# Designing a nanobody against a FimD/PapC C-terminal domain-containing protein

Target, a FimD/PapC C-terminal domain-containing protein from Enterobacteriaceae: MADFNTRVGRRVLMTLLYRGLPVPFGAEAKLKEGGSGIVGDDGQVYLTGVPEEGEISVAWSGAKQCTVHYHLAEQPEGASIIMQEEECH

Starting nanobody, numbered sequentially along its chain: QVQLVESGGGLVQAGGSLRLSCAASGRTFNIDAMGWFRQAPGKEREFVAVVFWGDGSTDYAHSVKGRFTISRDNAKNTVYLQMNSLKPEDTAVYYCAVFRKLRSGGYKLYWGQGTQVTVSS

Predicted starting complex, target first:
Amino acid sequence: MADFNTRVGRRVLMTLLYRGLPVPFGAEAKLKEGGSGIVGDDGQVYLTGVPEEGEISVAWSGAKQCTVHYHLAEQPEGASIIMQEEECH
Amino acid sequence: QVQLVESGGGLVQAGGSLRLSCAASGRTFNIDAMGWFRQAPGKEREFVAVVFWGDGSTDYAHSVKGRFTISRDNAKNTVYLQMNSLKPEDTAVYYCAVFRKLRSGGYKLYWGQGTQVTVSS
């Protein structure tokens, strides 16, 4: 059994917005710590091992990129997946 | 590429039970997890429960722990949500979700159409 009590890292379903619009389908979101995900519909990306705060690099075709500086909202005990909207600059 | 069909919603009195089902079809290989989310009127969609395909581990939102149980049928790519001791605050549209791992190393999320659960006092 995986025991998450000895390590911090959250599961997060983020909605990424660039200039107020969803980041395009297919963009790659990368945590500074090494986890990654592919942005799906409506700017949504699922990431695991996410620290309570940090930086996500987002890139897509045409050399467009942006950076998310995030701080995860506090969650009640037992919340497994955090849902959070972030601006990507 | 993945179709999700939820069923089992309805009207129930507080204290009652319902069981939701969600069947995934189409490109259902490489499922990482399936889960349930809900959205009450005027509120944002929130996490309810998830089961991970790799090790079968589960997790729940704090508000439903001890009352809701997620389970899966491995052969049918189907997930269930048993909802016991229902409360009026559980009233919402319940959405099934599939988290599929792509060969590129990322994930793609698919949503069902939702099924209404209404809990009356």

Every structure and outcome here reflects a computer model's view of the interface, and none is a laboratory measurement.

## Mutant 1

Problem: The starting design is our template. In its CDR3, Phe99 rests on target Tyr46 and Lys108 on target Phe25. Would you expect Phe99His+Lys108Asn to push affinity up or down?

Solution: Down, as predicted. No reliable pose emerges. Both replacements reduce nonpolar surface, so either could be responsible.

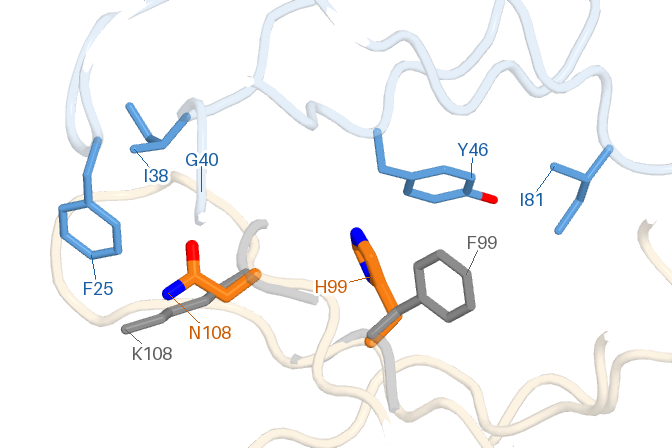
Phe99His+Lys108Asn overlaid on the template's pose near target Phe25, Tyr46 and Ile81, with old side chains gray, new ones orange and target residues blue. Throughout, dashed lines are the polar contacts of just the one model drawn; the text counts only contacts that most of the models share.

## Mutant 2

Problem: Ala33 in CDR1 has no consistent partner, while Phe52 in CDR2 lies against target Arg11. Assume Ala33Ser+Phe52Ile is introduced. Is binding predicted to drop?

Solution: No, it is predicted to rise, and this becomes the template. Ser33 grazes target Tyr46 and Ile52 keeps the Arg11 contact, although binder Asp59 loses a hydrogen bond to target Ser80. These contacts do not clearly explain the gain.

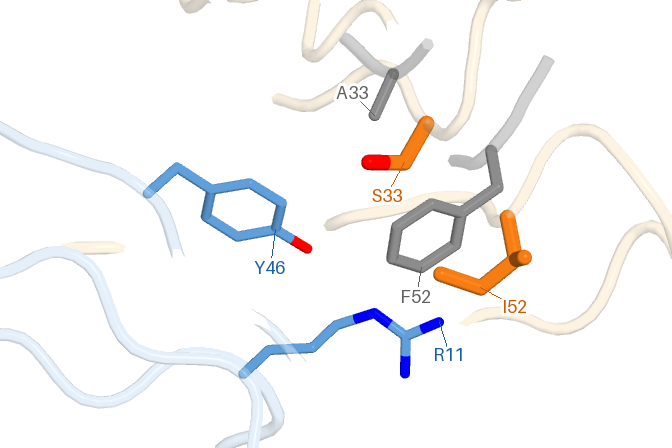
Ala33Ser+Phe52Ile beside target Arg11 and Tyr46.

## Mutant 3

Problem: Val50 in CDR2 meets target Ile81, and Gly106 in CDR3 brushes target Ser36 and Gly37. Could Val50Leu+Gly106Asn boost affinity?

Solution: No, predicted binding stays about level, so the template stands. Leu50 also reaches target Arg11, and Asn106 hydrogen-bonds to target Glu28 and Ser36. Possibly offsetting this, binder Phe99 leaves target Ile81 and binder Tyr107 loses its hydrogen bond to target Thr48.

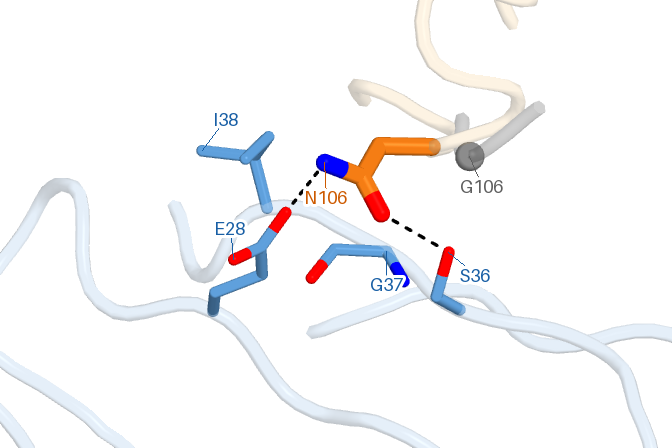
Gly106Asn beside target Glu28, Ser36, Gly37 and Ile38.

## Mutant 4

Problem: Consider Phe99Leu, at a CDR3 ring that contacts target Tyr46 and Ile81. Does it raise, lower or preserve binding?

Solution: It lowers predicted binding sharply, leaving no dependable pose. Leucine is still hydrophobic, so the ring's size and flat shape probably matter.

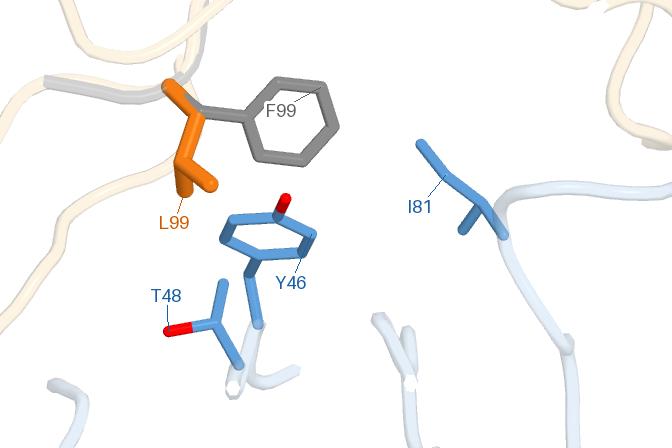
Phe99Leu overlaid on the template's pose near target Tyr46, Thr48 and Ile81.

## Mutant 5

Problem: Ser33 grazes target Tyr46. Tyr107 in CDR3 forms backbone-to-backbone hydrogen bonds with target Ser36 and Ile38, lies against Tyr46 and Thr48, and hydrogen-bonds to Thr48. Is complex formation favored or disfavored by Ser33Arg+Tyr107Trp?

Solution: Strongly disfavored in the prediction, with no trustworthy pose. Either larger side chain may crowd target Tyr46, and tryptophan lacks tyrosine's hydroxyl.

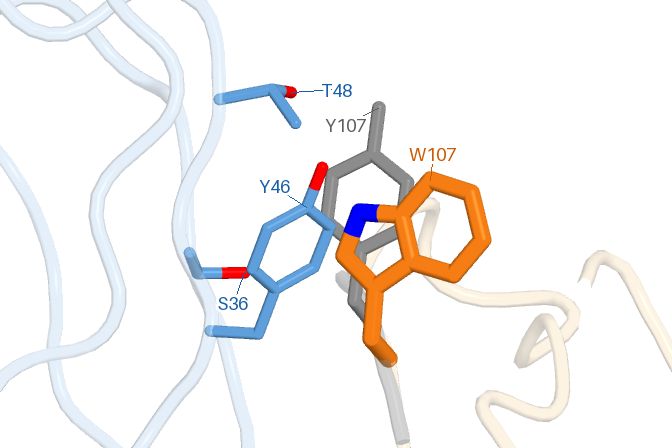
Tyr107Trp near target Ser36, Tyr46 and Thr48.

## Mutant 6

Problem: Leu109 in CDR3 leans on target Leu13. Is Leu109Gln worse at binding than the template?

Solution: No, it is predicted to be far better and becomes the template. Gln109 hydrogen-bonds to the backbone of target Gln44, while binder Trp111 loses its bond to that residue. Binder Asp32 and Ser33 gain hydrogen bonds to target Tyr46. The amide may satisfy a backbone group that leucine cannot, helping CDR1 settle too.

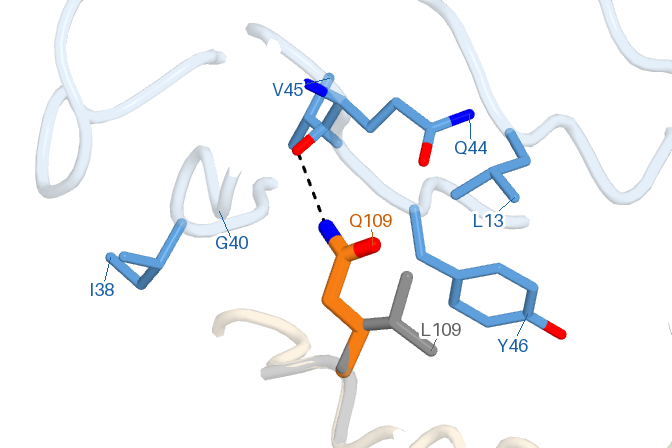
Leu109Gln near target Leu13, Gln44 and Tyr46.

## Mutant 7

Problem: Val50 contacts target Ile81, and Leu102 in CDR3 only skims target Ile38. In your view, does Val50Trp+Leu102Trp move affinity up or down?

Solution: Down, by prediction. Trp50 touches target Arg11, Tyr46, Ser80 and Ile81 and hydrogen-bonds to Ser80, while Trp102 covers Ile38. However, binder Phe47, Asp59 and Phe99 lose contact with target Ser80, Gly78 and Ile81, respectively. The added bulk may displace useful neighbors.

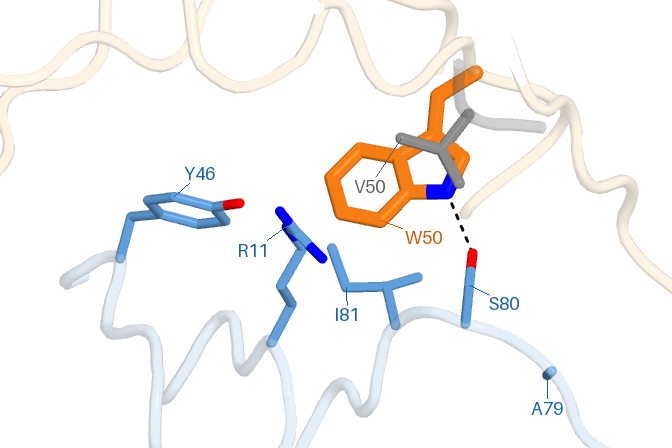
Val50Trp among target Arg11, Tyr46, Ser80 and Ile81.

## Mutant 8

Problem: Ser33 hydrogen-bonds to target Tyr46, and Gly106 lightly touches target Ser36 and Gly37. Suppose we make Ser33Val+Gly106His. Is binding predicted to fall?

Solution: Yes, it is predicted to fall steeply. The nanobody docks differently, and neither new residue finds a lasting partner. The missing hydroxyl or the bulky histidine could be the cause.

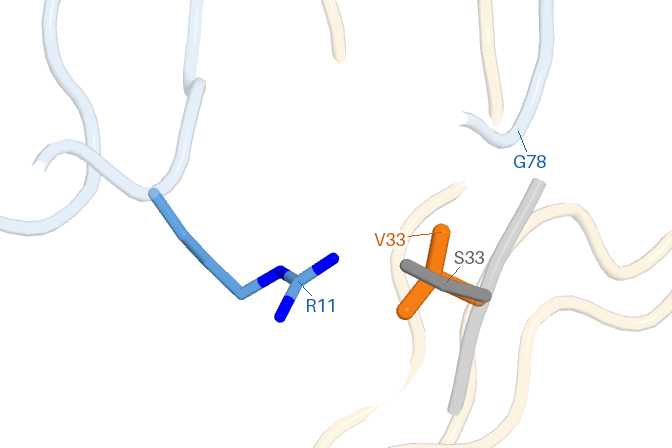
Ser33Val near target Arg11 and Gly78, with the template laid onto the mutant's pose.

## Mutant 9

Problem: Ile52 sits against target Arg11 and Ala79. Could Ile52Phe, restoring the original residue, strengthen binding?

Solution: No, it likely weakens binding greatly. Phe52 touches target Arg11 and Ser80, but binder Asp32, Phe47 and Phe99 lose packing against target Tyr46, Ser80 and Ile81, respectively. The ring seems to disturb the surrounding fit.

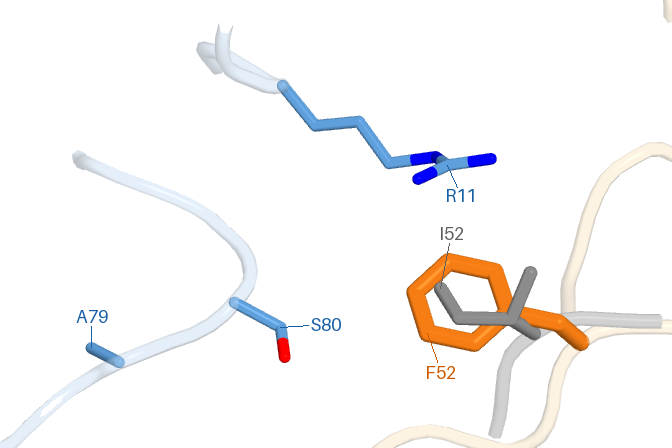
Ile52Phe beside target Arg11, Ala79 and Ser80.

## Mutant 10

Problem: Consider Ile52Met, at the same contact with target Arg11 and Ala79. Is binding raised, lowered or preserved?

Solution: Greatly lowered, the model predicts. Met52 keeps only the Arg11 contact, and binder Asp32 again stops packing against target Tyr46. Compact, branched isoleucine apparently fits better than a ring or a flexible chain.

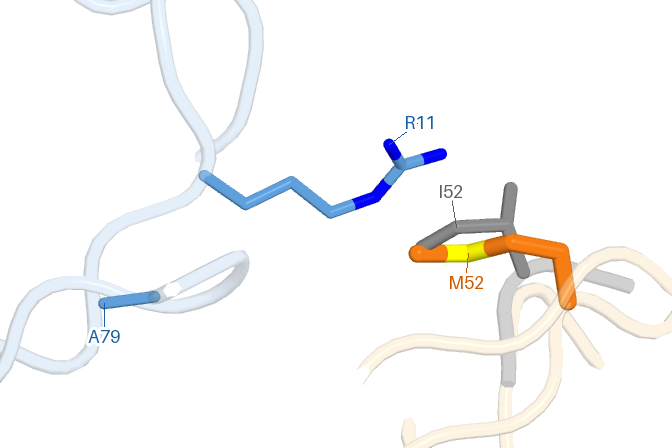
Ile52Met near target Arg11 and Ala79.

## Mutant 11

Problem: Ser33 has its hydrogen bond to target Tyr46. Does Ser33Val alone favor or disfavor the complex?

Solution: It heavily disfavors the modelled complex, and no convincing pose remains. This replacement thus does harm without Gly106His, probably by exchanging a hydroxyl for nonpolar bulk.

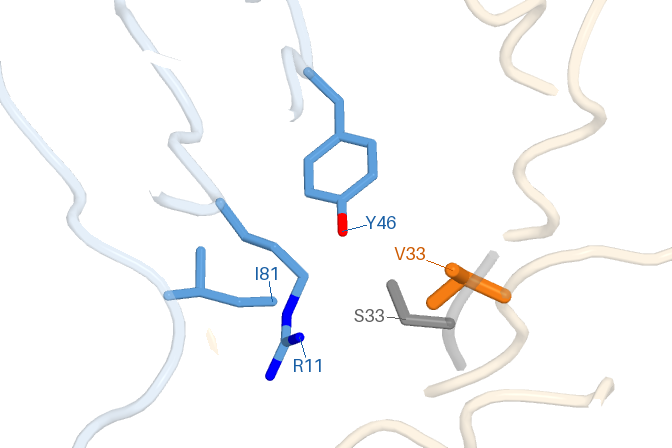
Ser33Val near target Arg11, Tyr46 and Ile81.

## Mutant 12

Problem: Gly105 in CDR3 just reaches target Ser36. Does Gly105Pro bind worse than the template?

Solution: No, the two are predicted to be comparable, and the template is kept. The binder's backbone at 105 and 106 gains hydrogen bonds to target Ser36. The loop seems to tolerate proline without a net benefit.

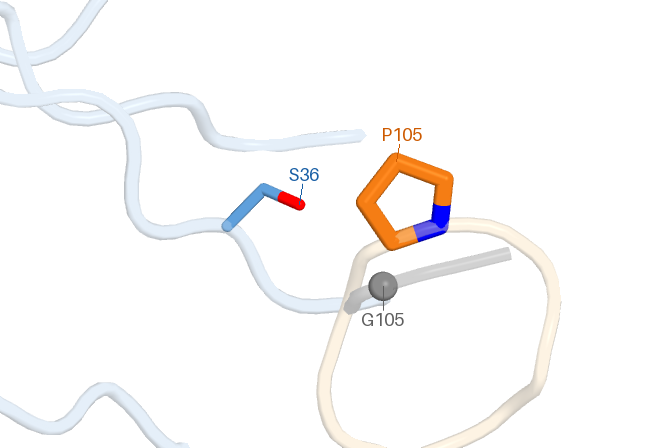
Gly105Pro beside target Ser36.

## Mutant 13

Problem: Asp32 in CDR1 forms a salt bridge with target Arg11, and touches and hydrogen-bonds to target Tyr46. Asp59 in CDR2 lies along the target's Gly78–Ser80 loop, hydrogen-bonding to Ala79 and Ser80. Which way would you expect Asp32Ser+Asp59Glu to push affinity?

Solution: Far down, in the prediction, with no reliable pose. Serine cannot form the salt bridge, and glutamate may be too long for the loop; their effects cannot be separated.

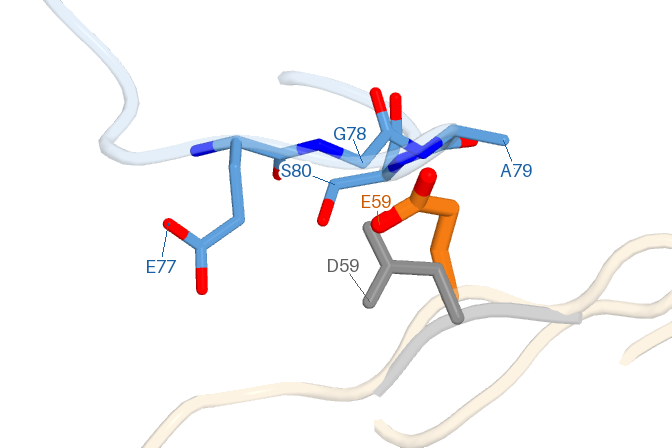
Asp59Glu overlaid on the template's pose near target Gly78, Ala79 and Ser80.

## Mutant 14

Problem: Asp32 engages target Arg11 and Tyr46, while Gly106 brushes target Ser36 and Gly37. Assume Asp32Glu+Gly106Ala is made. Is binding predicted to drop?

Solution: No, it is predicted to rise, giving a new template. Glu32 keeps the salt bridge and hydrogen bond and also reaches target Thr48. Ala106 nestles against target Ser36, Gly37 and Ile38. Either small extension may improve the fit.

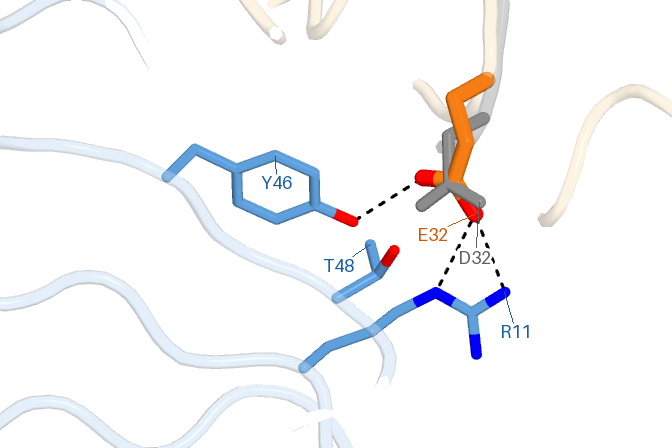
Asp32Glu beside target Arg11, Tyr46 and Thr48.

## Mutant 15

Problem: Ser33 hydrogen-bonds to target Tyr46, and Phe99 contacts target Tyr46 and Ile81. Could Ser33Glu+Phe99Ile boost affinity?

Solution: No, it likely cuts affinity severely, and no credible pose appears. A larger, charged residue at 33 and the loss of the ring at 99 are both plausible causes.

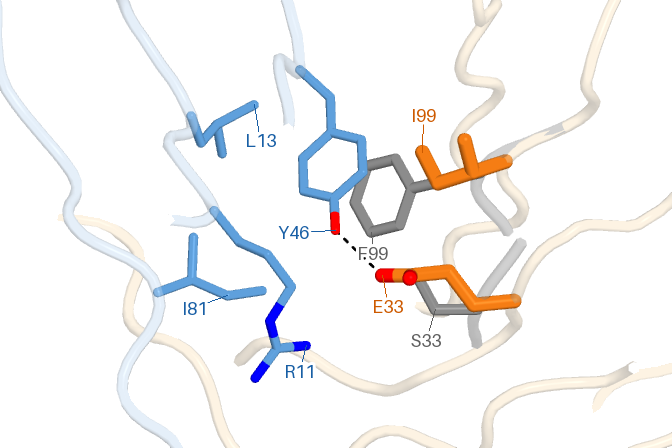
Ser33Glu+Phe99Ile near target Arg11, Tyr46 and Ile81.

## Mutant 16

Problem: Glu32 pairs with target Arg11 and contacts target Tyr46 and Thr48; Asp59 now rests on target Ser80. Consider Glu32Gln+Asp59Ser. Does it raise, lower or preserve binding?

Solution: It lowers predicted binding drastically, and the pose is uncertain. Both replacements remove a negative charge. Losing the salt bridge may matter, but this pair cannot establish that.

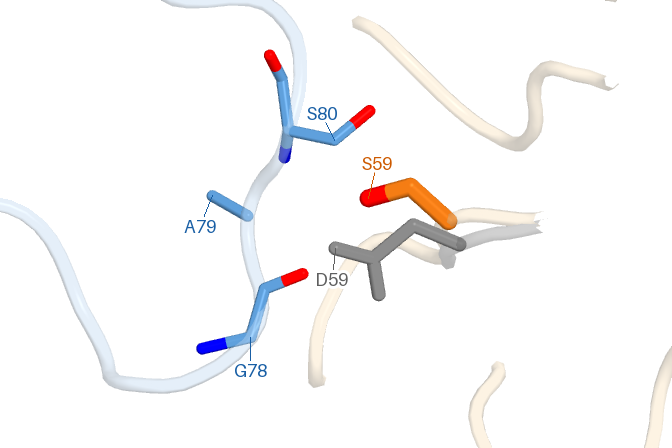
Asp59Ser overlaid on the template's pose near target Gly78, Ala79 and Ser80.

## Mutant 17

Problem: Asp59 touches target Ser80. Is complex formation favored or disfavored by Asp59Phe?

Solution: Strongly disfavored, by prediction, with no dependable pose. A large nonpolar ring probably suits this loop poorly. Since the glutamate and serine mutants also lost ground, albeit in pairs, both aspartate's length and its charge may count.

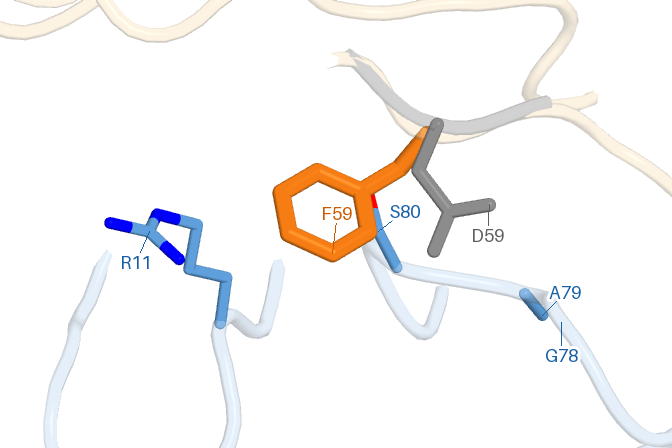
Asp59Phe near target Arg11, Ala79 and Ser80.

## Mutant 18

Problem: Ile52 contacts target Arg11, and Gln109 hydrogen-bonds to the backbone of target Gln44. Is Ile52Phe+Gln109Ser a worse binder than the template?

Solution: Yes, it is predicted to be worse. Phe52 touches target Arg11 and Ser80, Ser109 has no stable contact, and binder Phe37 leaves target Ile81. Serine is probably too short to reach Gln44, though Ile52Phe, harmful alone earlier, could account for the decline.

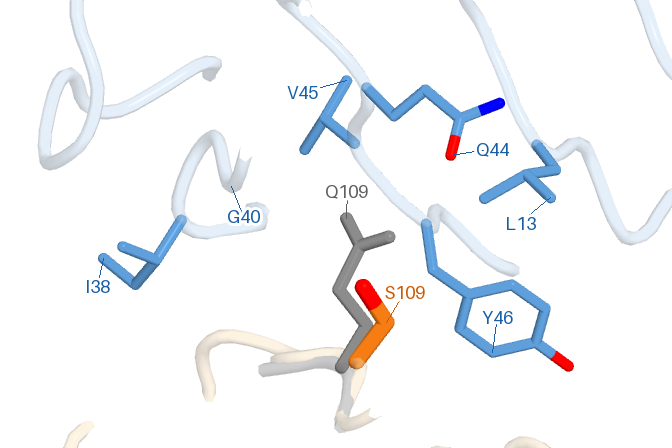
Gln109Ser near target Leu13, Gln44 and Tyr46.

## Mutant 19

Problem: Phe99 lies against target Tyr46 and Ile81. What is your opinion: does Phe99Tyr send affinity up or down?

Solution: Far down, the model predicts, with no trustworthy pose. Aromaticity is apparently not enough, and the added hydroxyl may lack room or a partner.

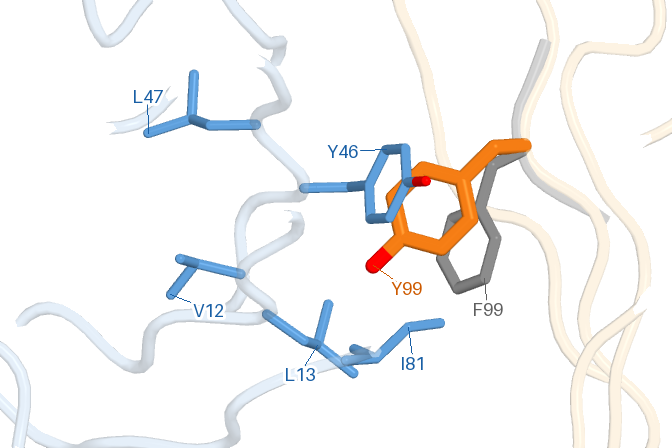
Phe99Tyr overlaid on the template's pose near target Leu13, Tyr46 and Ile81.

## What the predictions favor

The best design is mutant 14, carrying Asp32Glu+Ala33Ser+Phe52Ile+Gly106Ala+Leu109Gln. It has a confidently modelled interface and is predicted to bind far better than the start.

Final sequence: QVQLVESGGGLVQAGGSLRLSCAASGRTFNIESMGWFRQAPGKEREFVAVVIWGDGSTDYAHSVKGRFTISRDNAKNTVYLQMNSLKPEDTAVYYCAVFRKLRSGAYKQYWGQGTQVTVSS

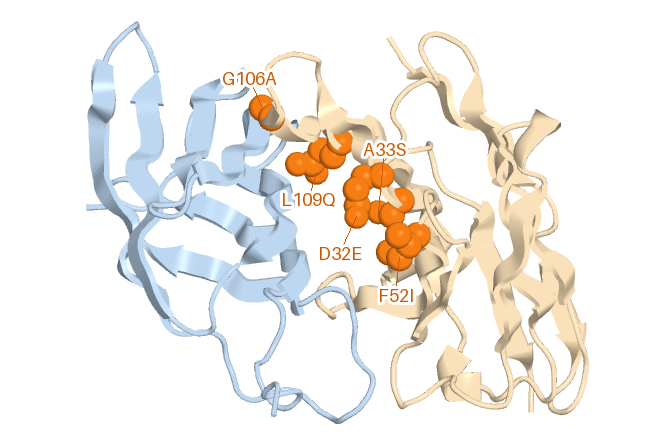
The final complex, with the target pale blue, the binder pale orange and side chains that differ from the start as orange spheres.

Around target Tyr46 and Arg11, the predictions favor an acid at binder position 32, a small hydroxyl at 33 and branched isoleucine at 52. They favor phenylalanine at 99, spanning target Tyr46 and Ile81, and aspartate at 59, beside target Ser80. Binder Val50 and framework Phe37, Phe47 and Trp111 share the hydrophobic patch of target Leu13, Ile81 and Met83, although the framework residues were never varied.

In CDR3, the modelled interface pairs Tyr107's backbone with the target's Ser36–Ile38 strand, with Ala106 alongside. Glutamine at 109, reaching the backbone of target Gln44, gives the clearest predicted gain from a single replacement.

The predictions argue against leucine or tyrosine at 99, valine at 33, phenylalanine or methionine at 52, and phenylalanine at 59. Evidence against neutralizing 32 or adding tryptophans is less direct, coming only from paired replacements. Overall, they favor small, well-fitted changes that preserve existing contacts over bulk that merely adds new ones.